Mutating a minibinder against an SCP2 domain-containing protein

The target is an SCP2 domain-containing protein from a Gemmatimonadota bacterium. Its site combines a helical surface with loops near both ends of the chain.

Target sequence, possibly one domain of the protein: MLQVLSLRGLLEAIAPELTERLRKAKQATGEIGLRVRGETVGLAWDGERLTVGEGKGDWVEIGQDGVMKMVLGLVPVEQVVEGEREDVAMLRAAFPVQGTATGVWG

Starting 89-residue minibinder: GRLIFIIEKDKNSPNPDYDVIIKDLDTGKTYEFDYEYKPEEPFLSPAFSLLTVFGNLYRKLQKISGSNLDILDMVLSKDGLLVAVVEKN

This is the structural model for those sequences.
Amino acid sequence: MLQVLSLRGLLEAIAPELTERLRKAKQATGEIGLRVRGETVGLAWDGERLTVGEGKGDWVEIGQDGVMKMVLGLVPVEQVVEGEREDVAMLRAAFPVQGTATGVWG
Amino acid sequence: GRLIFIIEKDKNSPNPDYDVIIKDLDTGKTYEFDYEYKPEEPFLSPAFSLLTVFGNLYRKLQKISGSNLDILDMVLSKDGLLVAVVEKN
């Protein structure tokens, strides 16, 4: 049967891409938690590698719909993070808004 | 209205093809098609290609329908299947 990944598992699976985005952006080191439906997943950026973990520090609240849209690059991070946060630069670099890539319907 | 997306890379194709199923739970209609997607640069994670394909389909559907679309859930399997539940408002 289908074995699904949690949000943590999803982020771990795409962490290589997130790492490359943060490297390319020359993002300052930092940590931030994503709190979704009462669970926190931590993102820790050490300048070379993004690590996904439990999230023991500061965190931002995001709804389920919002976190999925952020991961997919459908909306700016600022639109889905709850509250006014100035310190979302790492999230903005990891999850930029993306346009549609070319595909062919078959 | 509620849609279910099911996306899987076609293991039997030499091309970057994805099998897509969209089931409309309001009408009972099922749409089934191939979607070809070749990124300009290879992804470092295979999971990201499935996410990208779903994101492309979501953007196109949103544009065509003119509807707000809520992603109620989106999961990946370890076997390379993406399943998403989307609500039209």

Every structure and binding effect here is a computational prediction, not a measurement. Each candidate carries binder mutations made on the reference, the best design so far.

We begin with K60→E, at a helical lysine that rests against target W105. The predicted effect on binding is favorable, and this candidate becomes the reference. The glutamate still touches W105, while binder S45 gains a hydrogen bond to target E17. These contacts do not clearly explain the gain.

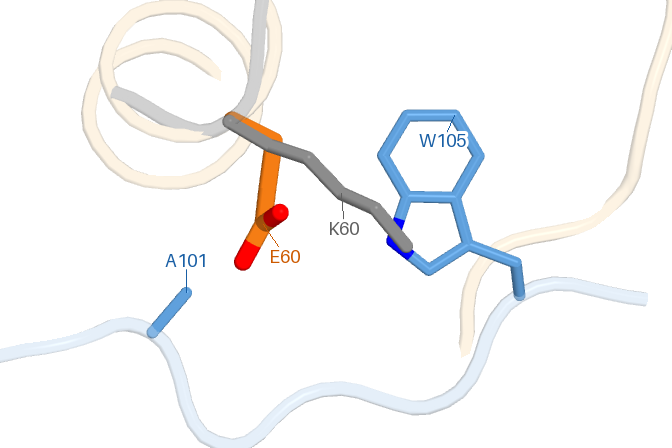
K60→E beside target A101 and W105, with the old side chain gray, the new one orange and target residues blue. Only one of the repeated predictions is pictured each time, with dashes for its possible hydrogen bonds; the text goes by what most predictions agree on, which may be fewer bonds.

In E36→F/F43→R/F48→Y/I71→F, the old residues meet target V104, E17 (lightly), I14/E17/R21 and D65/M68, respectively. Predicted binding weakens. R43 forms a salt bridge with target E17, and the new rings add contacts, but binder L44 and S45 lose their backbone hydrogen bonds to E17. Disturbing that loop may outweigh the additions.

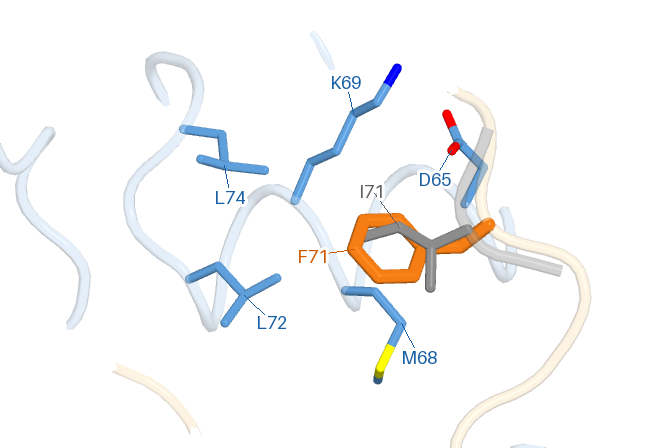
I71→F near target M68, K69 and L72.

F33→H/S45→H/Y58→F alters rings lying against target W105 and L74, and a serine hydrogen-bonded to target A13 and E17. The computed outcome is a large loss. Both ring contacts survive, but H45 merely touches A13. Losing the serine's hydrogen bonds is a plausible cause, though it is not isolated.

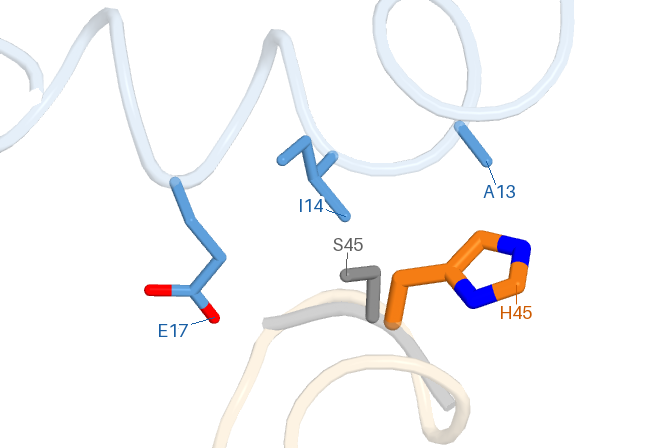
S45→H near target A13, I14 and E17.

E36→F/F48→Y/G55→A changes the backbone partner of target V104, the ring against target I14, E17 and R21, and a glycine grazing target L72 and L74. The prediction is neutral, so the reference stays. Y48 gains a hydrogen bond to R21 and F36 and A55 add packing, perhaps offset by hydrogen bonds lost at binder S45 and R59.

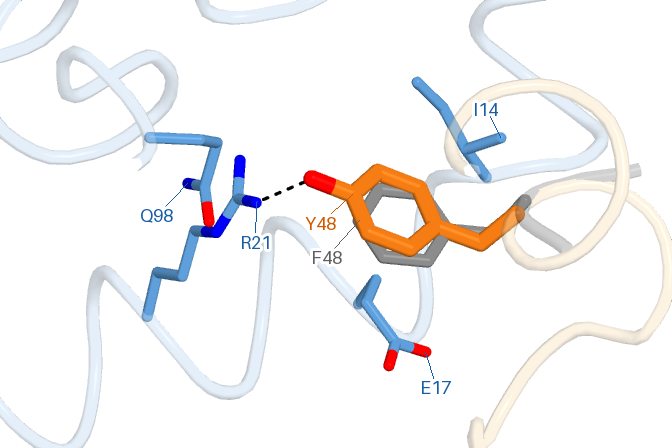
F48→Y near target I14, E17 and R21.

D70→S removes a negative charge close to target D65. Modelled binding holds steady, and the mutation is not kept. The serine only brushes target D65 and K69, suggesting that the like charges cost little.

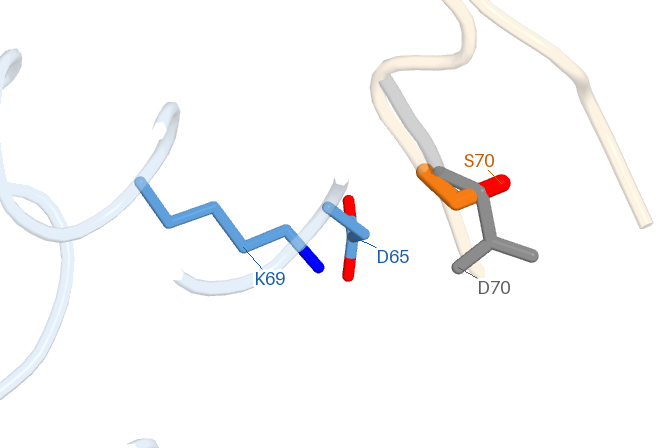
D70→S near target D65 and K69.

Y35→A/Y58→E/D79→E replaces one tyrosine against target G103 and W105, another against target L74, and an aspartate skimming target M1. The predicted result is a large loss, with no reliable bound arrangement. There are no contacts to interpret, although removing two aromatic surfaces is a reasonable suspect.

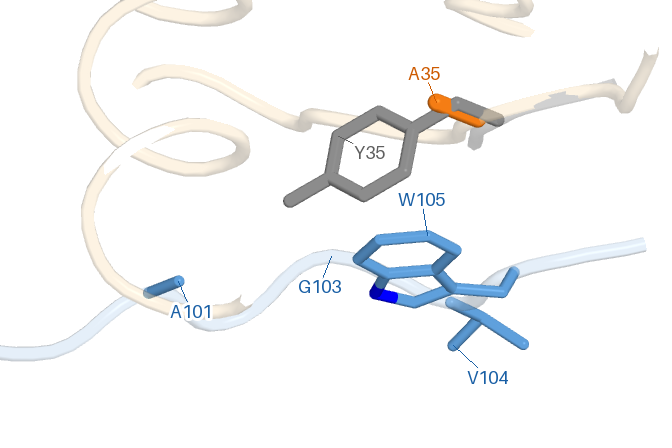
Y35→A laid onto the earlier design's pose, near target G103 and W105.

Next is G55→R/R59→Y/D70→S/L76→V. G55 scarcely reaches the target, R59 bonds to the backbone of target L72 and G73, D70 lies near target D65, and L76 pairs with target L5. The computed call is favorable, and all four enter the reference. R55 now bonds to the L72 backbone, while Y59 covers target L74, G99 and T100 and bonds to the Q98 backbone. V76 keeps its pairing, and S70 has no lasting contact. The two helical residues may cover this surface better together, but no single mutation can be credited.

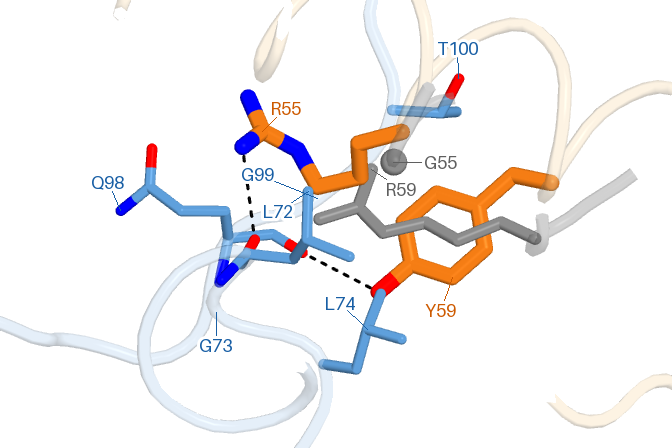
R59→Y and G55→R near target L72, L74, Q98 and T100.

I71→F enlarges a residue that now only grazes target L72 and L74. Binding is predicted to weaken. The ring contacts target M68, K69, L72 and L74, while binder R55 loses its packing against L72. The contacts alone do not explain the loss.

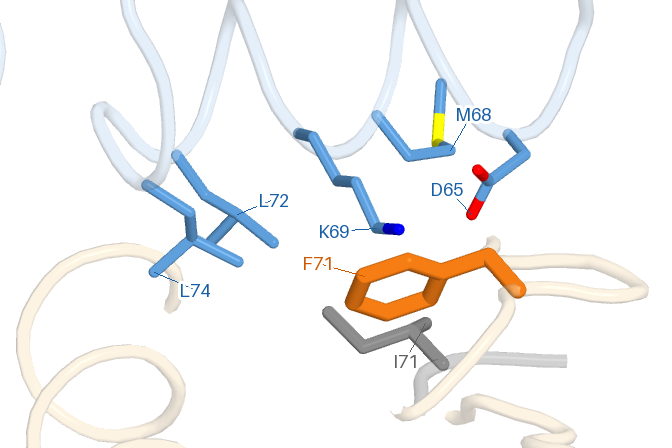
I71→F near target D65, M68, K69, L72 and L74.

D34→N/I71→F/S77→T joins that mutation to changes at the backbone partner of target G106 and a serine against target L2. The predicted outcome is a gain, making this the reference. N34 and T77 keep those contacts, F71 spans target M68, K69, L72 and L74, and binder L61 reaches target W105. Since I71→F alone is unfavorable, the benefit appears to depend on one or both accompanying mutations.

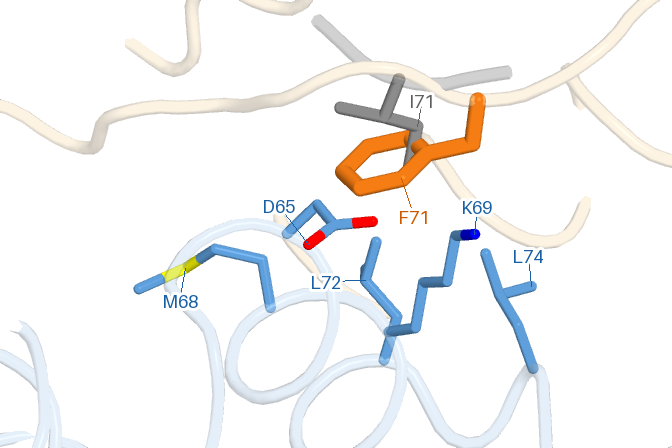
I71→F beside target M68, K69, L72 and L74.

Y59→F removes the hydroxyl from a tyrosine that bonds to target Q98 and covers L74, G99 and T100. The modelled effect is neutral, and Y59 stays. F59 retains only the L74 and T100 contacts, suggesting that the ring matters more than the hydrogen bond.

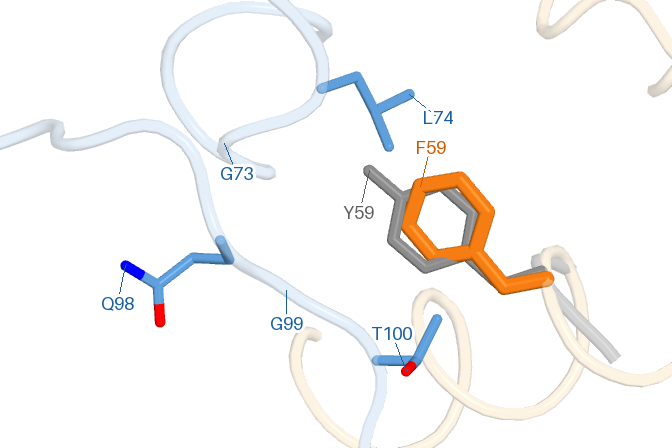
Y59→F near target L74, Q98 and T100.

F43→L changes a loop residue in glancing contact with target E17. Computed binding weakens. Leucine is equally peripheral, but binder E60 and L61 lose their packing against target W105. Any effect is probably indirect, perhaps through loop shape.

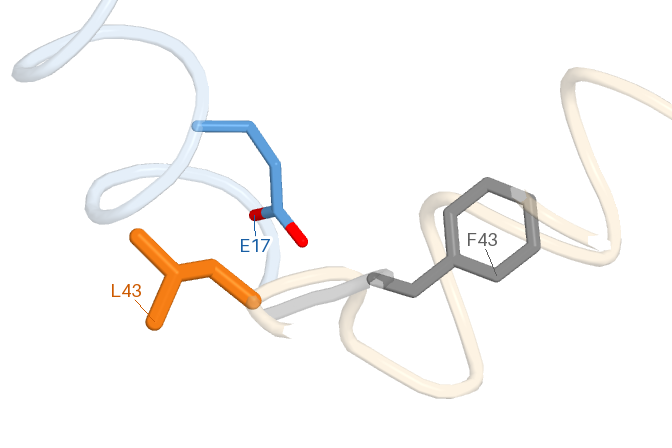
F43→L near target E17.

F71→M replaces the ring spanning target M68, K69, L72 and L74. Against the reference, the prediction is a wash, and F71 stays. Methionine reaches just M68 and K69, so a flexible hydrophobic chain apparently suffices here.

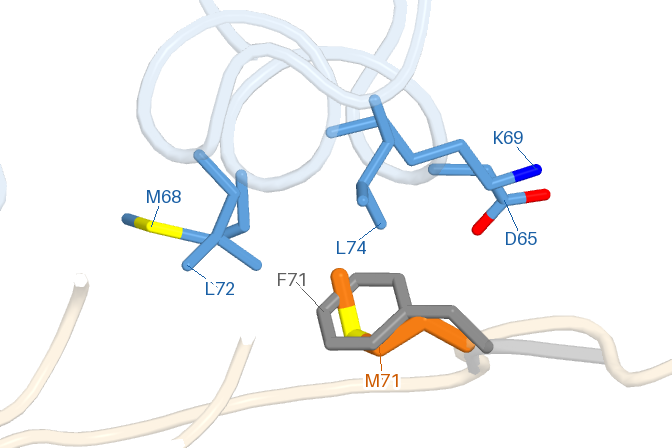
F71→M near target M68, K69, L72 and L74.

Y35→M/F48→R/E60→T changes two residues that engage target G103 and W105, along with the ring against target I14, E17 and R21. The predicted effect is unfavorable. R48 forms a salt bridge with E17 but leaves I14 and R21, M35 keeps only W105, and T60 disengages. The new charge pair seems insufficient to replace the lost packing and hydrogen bonds.

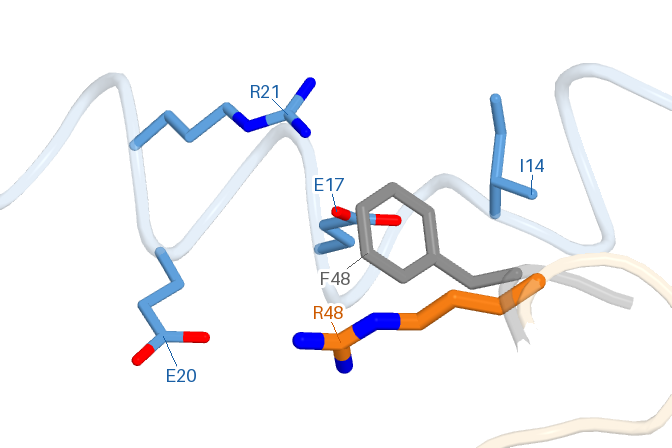
F48→R near target I14, E17 and R21.

In N34→Y/L51→K/V76→F, N34 and V76 pair with the backbone of target G106 and L5, while L51 sits against target I14 and L72. Predicted binding weakens sharply, and no dependable complex emerges. Burying lysine among hydrophobic residues could be responsible, as could crowding by either new ring.

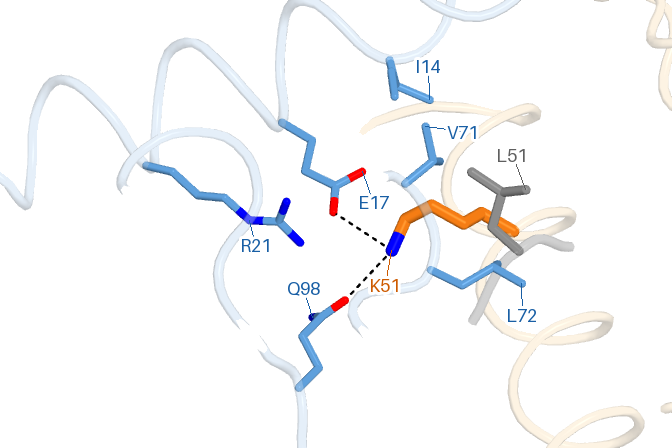
L51→K near target I14, V71 and L72.

R55→G/F71→I/T77→S restores three starting residues at positions contacting target L72/L74/Q98, M68/K69/L72/L74 and L2, respectively. The computed outcome is a large loss. G55 hardly reaches the target, I71 packs only against M68, and S77 keeps L2. Binder N34 and E36 also lose their backbone pairing. Thinner coverage around target L72 and L74 may loosen the wider interface.

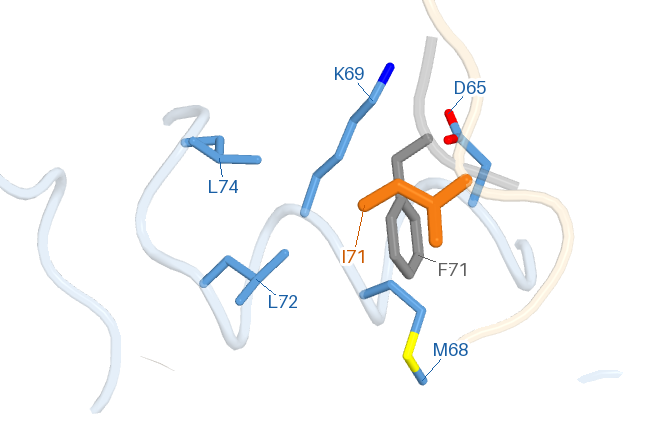
F71→I, with the old binder laid onto the new pose, near target D65, M68 and L72.

In Y59→H/F71→W/K78→R/L81→A, both old rings touch target L74 among other residues, K78 meets target Q3 and L5, and L81 brushes target L2. The modelled call is unfavorable. H59 touches only target T100 and W71 only target D65, while R78 adds a hydrogen bond to Q3 and A81 makes no stable contact. Reduced hydrophobic packing is a likely cost.

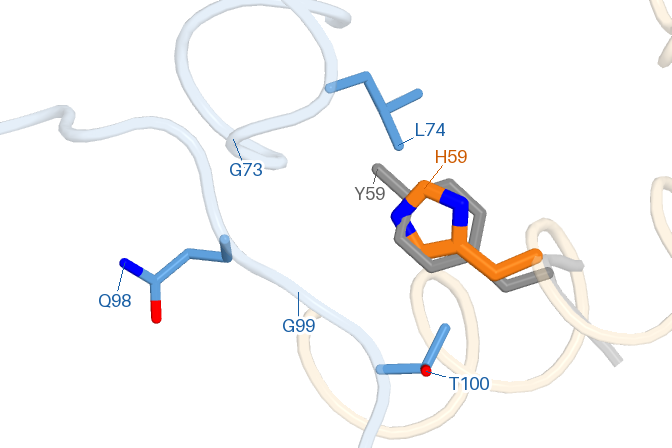
Y59→H near target L74, Q98 and T100.

F43→K/L44→A/K78→R/K88→V alters two loop residues by target E17, the partner of target Q3, and a lysine without lasting contact. Binding is expected to weaken. R78 again adds its hydrogen bond, but K43 and V88 do not engage, A44 gives up leucine's hold on target P16 and E17, and binder E41 loses its salt bridge to target K24. A loosened loop may explain the result.

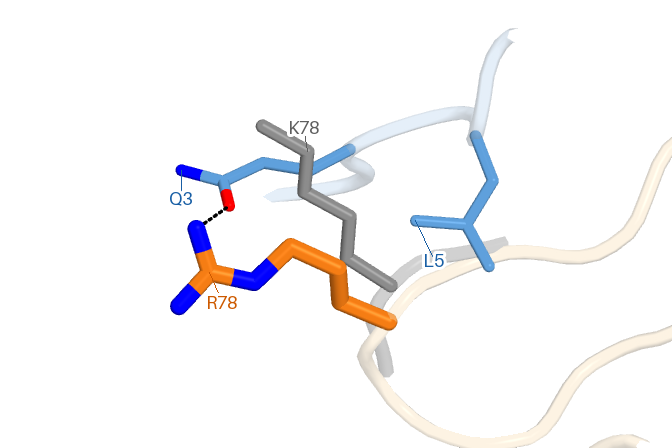
K78→R near target Q3 and L5.

The best design overall carries D34→N/G55→R/R59→Y/K60→E/D70→S/I71→F/L76→V/S77→T. It is predicted to bind far better than the start, with a confidently modelled interface.

Final sequence: GRLIFIIEKDKNSPNPDYDVIIKDLDTGKTYEFNYEYKPEEPFLSPAFSLLTVFRNLYYELQKISGSNLSFLDMVVTKDGLLVAVVEKN

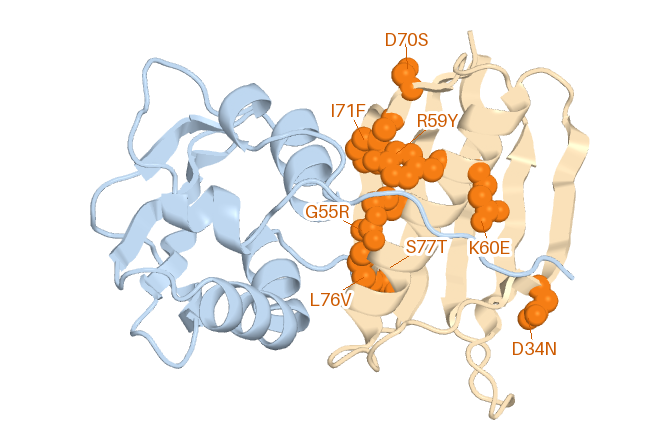
The final complex, with the target pale blue, the binder pale orange and side chains that differ from the start as orange spheres.

The predictions favor a binder that pairs its backbone with both ends of the target: positions 34 and 36 with target G106 and V104, and positions 76 and 78 with target L5 and Q3. Around target W105, they favor aromatic and aliphatic packing from binder F33, Y35, L57 and L61, with glutamate preferred to lysine at 60.

On the helical surface, the favored design places hydrophobic F48 and L51 against target I14, and R55 and a six-membered aromatic ring at 59 against target L74. Phenylalanine or methionine serves at 71 in the final context. In the binder loop, F43 is preferred to leucine, and L44 and S45 hold target E17.

The predictions discourage charges at binder positions 48, 51 and 58, removal of the ring at 35, and replacement of L44 or S45, although that evidence comes from combined mutations. Added salt bridges or hydrogen bonds bring no predicted gain in the candidates that also disturb the contacts around target E17.